The target is an anti-anti-sigma factor from Propionibacteriales, or possibly one domain of it.

Target sequence: MRDVEVVDRGSHEIVVFLRGDIDDAMEHDLRAALREIALLEEINDLDRVVVDARDVTTMGRAGLCFLLNLERYGEGRFEVDLSALSRPALRALERSHWHHLPVEA

Starting nanobody, numbered sequentially along the chain: QVQLQESGGGLVQAGGSLRLSCAASGNISGLFITGWYRQAPGKERELVAGISVFGFTKYADSVKGRFTISRDNAKNTVYLQMNSLKPEDTAVYYCAVGRTLNGFRLASMDYWGQGTQVTVSS

This is the structural model for those sequences.
Amino acid sequence: MRDVEVVDRGSHEIVVFLRGDIDDAMEHDLRAALREIALLEEINDLDRVVVDARDVTTMGRAGLCFLLNLERYGEGRFEVDLSALSRPALRALERSHWHHLPVEA
Amino acid sequence: QVQLQESGGGLVQAGGSLRLSCAASGNISGLFITGWYRQAPGKERELVAGISVFGFTKYADSVKGRFTISRDNAKNTVYLQMNSLKPEDTAVYYCAVGRTLNGFRLASMDYWGQGTQVTVSS
């Protein structure tokens, strides 16, 4: 299973759900999610984006690029909350060679 | 269950340099940002510099070009190199860590060190 879902919770907050194998096959969907977040921020002036990755089984390069781009876009706009990560997602983020990731996912 | 230990503070002449260290121990998994903050007498605590897990840095305008934040992941330590120090840099310096990628507001930080005094004399 591979899934990314953007949910507007109101009160200047959205939740992004990541589920299953977040790998290069999801690159288009992750890019579309980032664009959707950008549009929602333009309309609603977000304070926070919560990434809910409790159901992630693997986190590959595309998932790490999504998070990197979300951090960069969120600078000066909103906070990116990562307190809800699965153990595989957490390990991928802590051990990544992120210097080789594309800036734009 | 996370402890932050600041070190490297002290008294220094204007124009001098200090290097602050923030060593993290305990269950540090899932802490993605580290910030250096300072609080001068009678003032609010303010962000001086921050660094994320992705290596992005930010600086207060008053310290840009003079201060550099860096991280040594092998030692779980974040450094603040302070050059060209001025009397107005006199403050207690605190490190803090958080679980966001970019939330450096005081309320967004989960753990705080006890602070180290920096005094810059003219």

All structures and binding outcomes described here were computed, not measured.

The first round changed F to S at position 56 of the binder, in CDR2, and the modelled interface improved. The phenylalanine had rested against L68, E71 and R72 on a target helix, whereas the serine hydrogen-bonded to E71. A small hydroxyl group may suit this partly charged surface, although the backbone hydrogen bond between binder R99 and target L82 was lost. S56 entered the baseline.

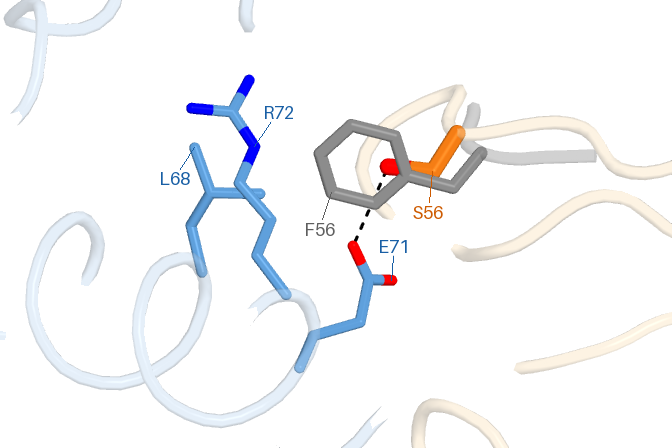
F to S at position 56 near target L68, E71 and R72, with the old side chain in gray, the new one in orange and target residues in blue. Dashes in these pictures mark polar contacts in a single prediction; the text goes by what most predictions agree on, which may be fewer bonds.

Next came L to F at position 31, in CDR1, which was predicted to boost binding. Neither side chain made steady contact with the target, but the bond from binder R99 to target L82 returned. Any benefit was probably indirect, perhaps through the shape of the loop. F31 was carried forward.

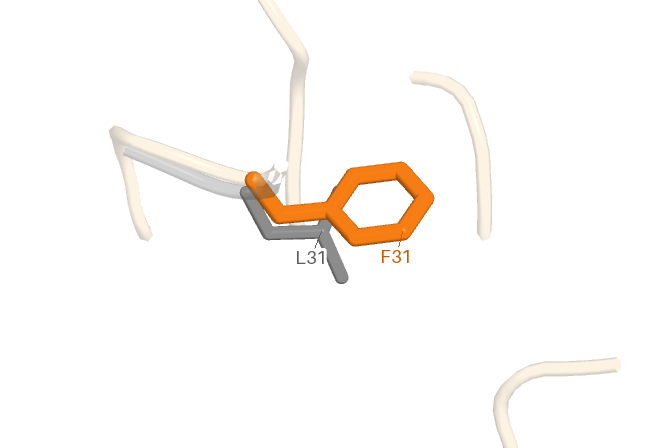
L to F at position 31, with no target residue close enough to be drawn.

With G to S at position 103, in CDR3, the design ranked far worse. The glycine had only grazed target E79. The serine packed against it, and binder N102 gained packing on target V80, but binder T100 lost its contact with V80. The R99 backbone bond and the salt bridge from binder K58 to target E75 also disappeared. Glycine allows backbone angles that other residues resist, and the loop may have needed them. The baseline kept G103.

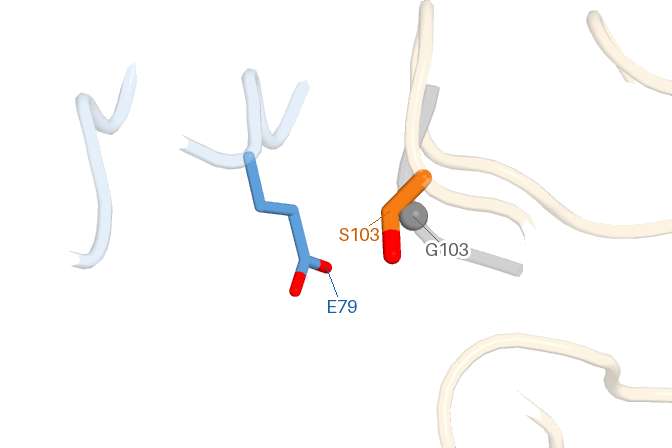
G to S at position 103, beside target E79.

The fourth round combined R to Y at position 99, L to F at position 101 and N to Y at position 102, and scored far below the baseline. No reliable binding pose emerged. The original CDR3 residues had followed the edge of a target strand, with R99 bonded to the backbone of target L82, binder L101 to that of V80, and N102 to those of F78 and V80. The aromatic rings may have crowded this close fit, but no single mutation could be blamed, and none was kept.

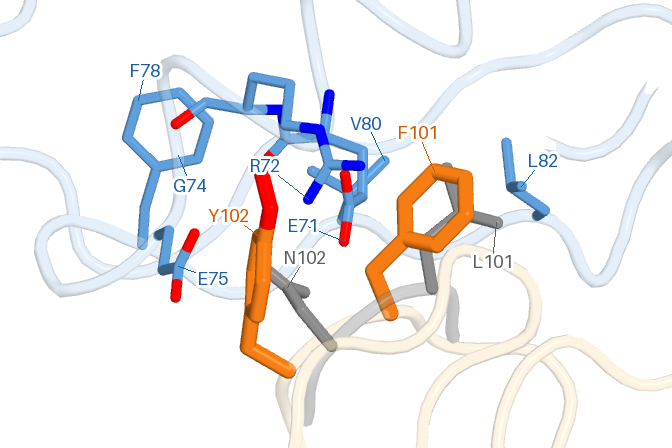
L to F at position 101 and N to Y at position 102, among target E71, R72, G74, E75, F78, V80 and L82.

On its own, L to W at position 101 was expected to reduce affinity sharply. The binder's leucine had nestled among target L67, E71, V80 and L82, between helix and strand. With tryptophan, the binder could not be placed with confidence, which suggested that the double ring was too bulky for this space. Leucine stayed.

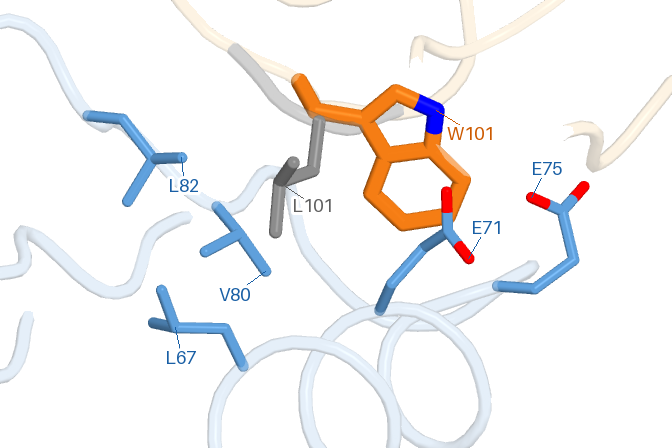
L to W at position 101, overlaid on the earlier pose with target L67, E71, E75, V80 and L82.

The sixth round made S to R at position 29, S to V at position 52 and F to K at position 54. The modelled interface deteriorated severely, leaving no dependable pose. Binder S29 and S52 had hydrogen-bonded to target E94 and E71, respectively, while F54 had occupied a hydrophobic patch around target L67, L68, L93 and W98. Valine lacks a hydroxyl and lysine is costly to bury, so several causes were plausible. The set was discarded.

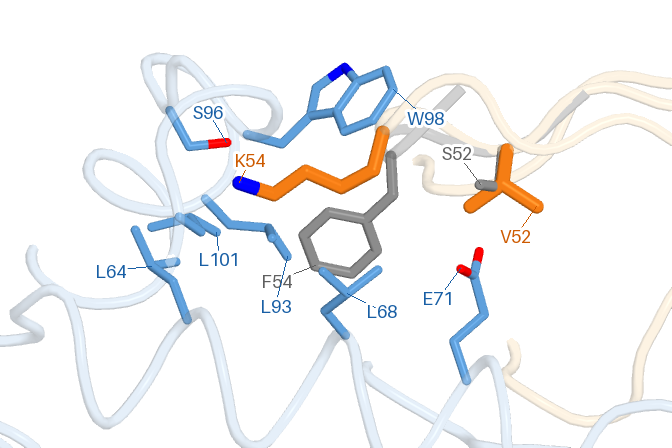
F to K at position 54 and S to V at position 52, overlaid on the earlier pose near target L64, L68, E71, L93 and W98.

Changing F to G at position 32, in CDR1, was predicted to diminish binding. The ring had covered target L82, L85, L90 and L93, but glycine only brushed L82. Binder S29 and T100 found new contacts with target L90 and E79, respectively, while other interactions vanished, including those of binder G30 with target E94 and binder K58 with target E75. The new contacts apparently could not make up for uncovering the leucine cluster, and F32 remained.

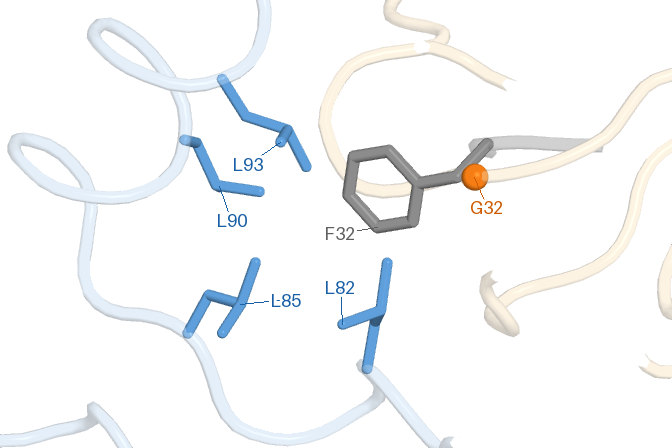
F to G at position 32, facing target L82, L85, L90 and L93.

The eighth round brought S to F at position 56, F to W at position 104 and A to E at position 107, and scored above the baseline. F56 traded the serine's hydrogen bond for its original packing on target L68, E71 and R72. In CDR3, W104 lightly touched target E75 and E79, where phenylalanine had made no lasting contact, and position 107 had no steady partner before or after. The gain belonged to the combination and did not show that phenylalanine itself beat serine at position 56. All three mutations joined the baseline.

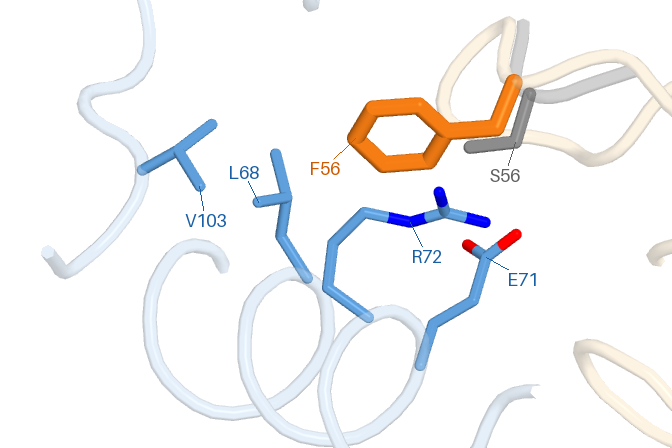
S to F at position 56, near target L68, E71, R72 and V103.

After F to D at position 54, in CDR2, the design ranked far worse and had no trustworthy pose. The phenylalanine had been packed against the target's L67, L68, L93, W98 and L101. Aspartate offers little nonpolar surface and would bring a negative charge into this oily patch, close to target E71, which probably explained the result. F54 was retained.

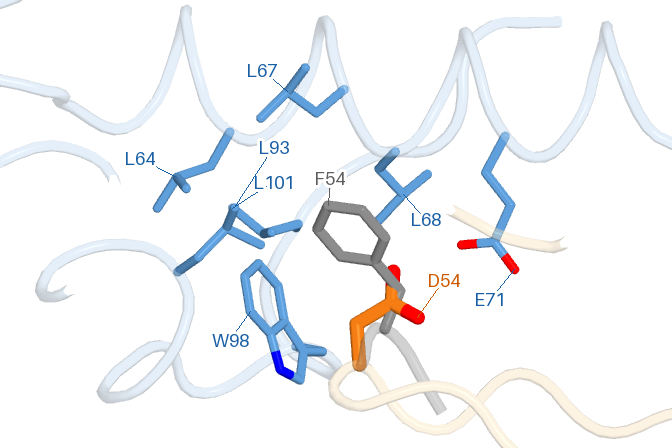
F to D at position 54, overlaid on the earlier pose with target L64, L67, L68, E71, L93, W98 and L101.

The tenth round, L to F at position 101, left predicted binding about the same. The ring kept the leucine's packing on target E71, V80 and L82 and the backbone bond to V80, but lost L67. Binder N102 gave up its bond to V80 and bonded to the backbones of target E71 and G74. Phenylalanine thus seemed to fit with some local adjustment, making it an unlikely sole cause of the fourth round's result. The baseline kept leucine.

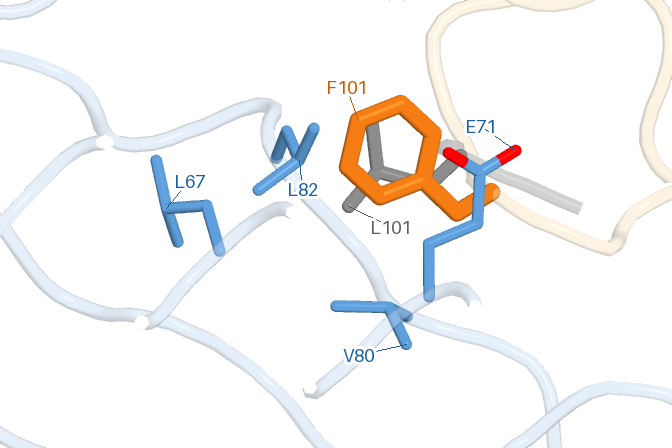
L to F at position 101, among target L67, E71, V80 and L82.

For L to Y at position 101, the prediction was greatly diminished binding. No convincing pose remained to replace the leucine's fit against target L67, E71, V80 and L82. Tyrosine differs from the tolerated phenylalanine only by a hydroxyl, so the site probably lacked either room or a hydrogen-bonding partner for that group. The mutation was dropped.

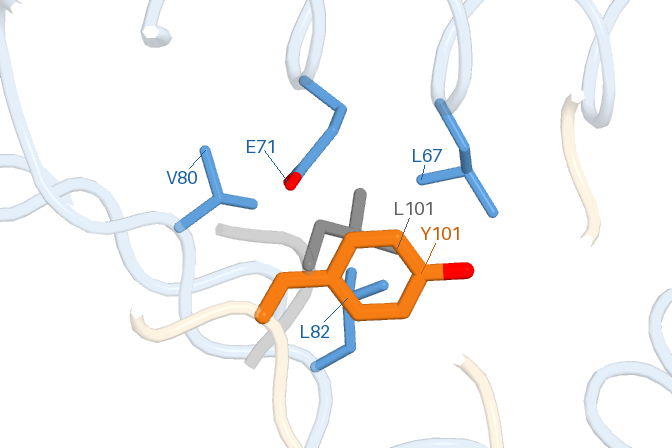
L to Y at position 101, with target L67, E71, V80 and L82.

A design with V to W at position 53, in CDR2, ranked level with the baseline. Valine had touched target L93, and tryptophan added a hydrogen bond to that residue's backbone along with packing on E94. However, binder F54 lost contact with target L93 and W98, and binder G30 lost its bond to E94. Gains and losses appeared to cancel, and V53 stayed.

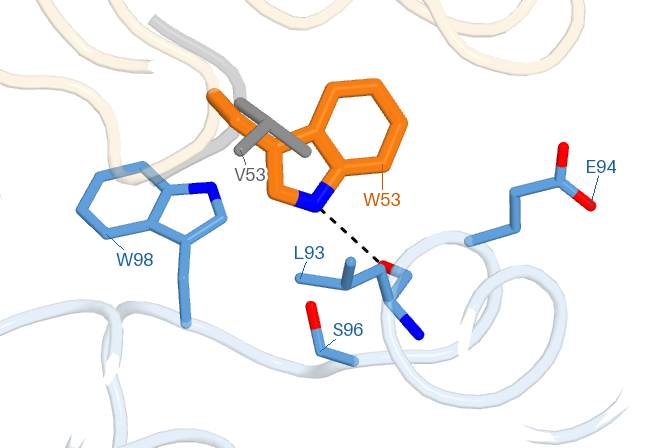
V to W at position 53, near target L93, E94, S96 and W98.

The thirteenth round joined F to Y at position 32, F to V at position 54 and L to N at position 101, and the modelled interface deteriorated greatly. The pose became too uncertain to read contacts from. All three original side chains had lain against target leucines, and each replacement was smaller or more polar. Weaker hydrophobic packing was a likely cause, though the individual effects could not be separated. The baseline stood.

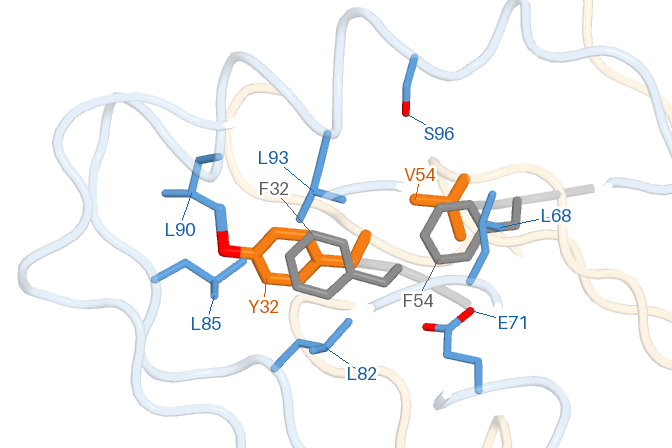
F to V at position 54 and F to Y at position 32, near target L68, E71, L82, L85, L90, L93 and S96.

S to P at position 52 was expected to reduce affinity substantially. The serine's hydrogen bond to target E71 disappeared, and proline made no steady contact. Binder V53 also lost target L93, and binder F56 lost L68 and E71. This spread suggested that proline's rigid ring had distorted CDR2 as well as removing a hydroxyl. S52 was kept.

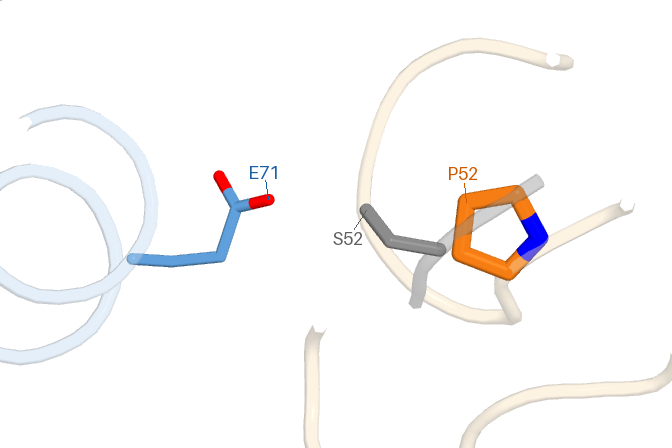
S to P at position 52, beside target E71.

The fifteenth round made F to S at position 56, G to S at position 103 and W to F at position 104, and scored far below the baseline. S56 again exchanged packing for a hydrogen bond to target E71, S103 pressed on E79, and F104 lacked the tryptophan's light contacts. As in the third round, binder R99 lost its bond to target L82 and binder T100 lost V80. S103 was therefore the leading suspect, although it was not isolated here. None of these mutations was adopted.

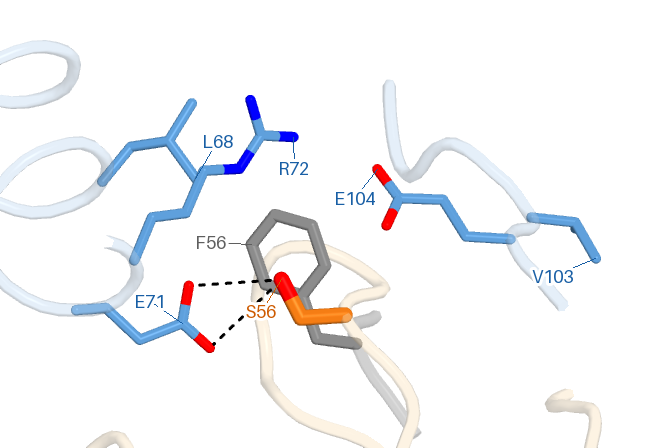
F to S at position 56, near target L68, E71, R72, V103 and E104.

With G to D at position 30, F to L at position 32 and F to R at position 54, the design ranked far worse and yielded no credible pose. The backbone of binder G30 had bonded to target E94, which an aspartate might repel. Leucine could cover less of the target's leucine cluster than F32, and arginine would put a charge in the hydrophobic site of F54. Any of these could have contributed, and the baseline was unchanged.

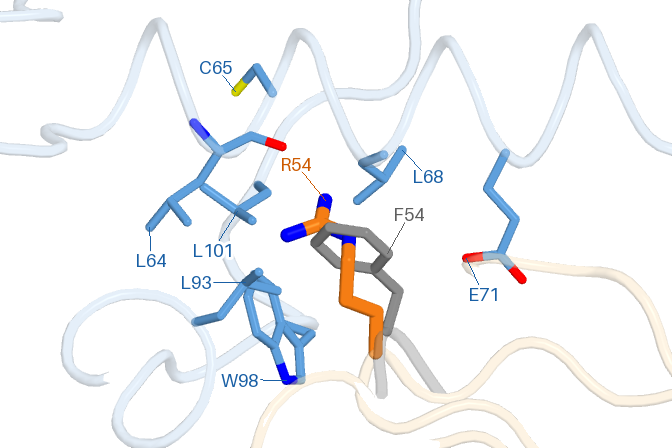
F to R at position 54, overlaid on the earlier pose with target L64, C65, L68, E71, L93, W98 and L101.

The best design overall came from the eighth round. It ranked far better than the start and had a confidently predicted interface. Since position 56 had reverted, its net mutations were L to F at position 31, F to W at position 104 and A to E at position 107. None made extensive target contact, so direct interactions did not readily explain the gain.

Final sequence: QVQLQESGGGLVQAGGSLRLSCAASGNISGFFITGWYRQAPGKERELVAGISVFGFTKYADSVKGRFTISRDNAKNTVYLQMNSLKPEDTAVYYCAVGRTLNGWRLESMDYWGQGTQVTVSS

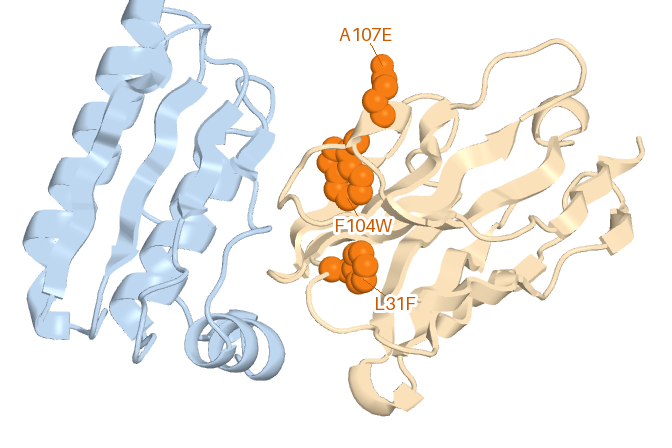
The final complex, with the target in pale blue, the binder in pale orange and side chains that differ from the start as orange spheres.

For this target, the predictions favored three hydrophobic anchors on the binder: F32 on target L82, L85, L90 and L93; F54 in the patch around target L67, L68 and W98; and leucine at position 101, or equally phenylalanine, between the target's helix and strand. Position 56 accepted phenylalanine or serine, and position 53 valine or tryptophan.

Around these anchors, the favored designs used binder R99, L101 and N102 to hydrogen-bond to the target backbone at L82, V80 and F78, with glycine at position 103. They met the target's glutamates with polar or positive partners: S52 for E71, K58 for E75, R105 and S108 for E79, and S29 and the G30 backbone for E94, though most of these were never varied alone. The predictions argued against removing the side chain at position 32, proline at 52, charge at 54, tyrosine or tryptophan at 101, and serine at 103.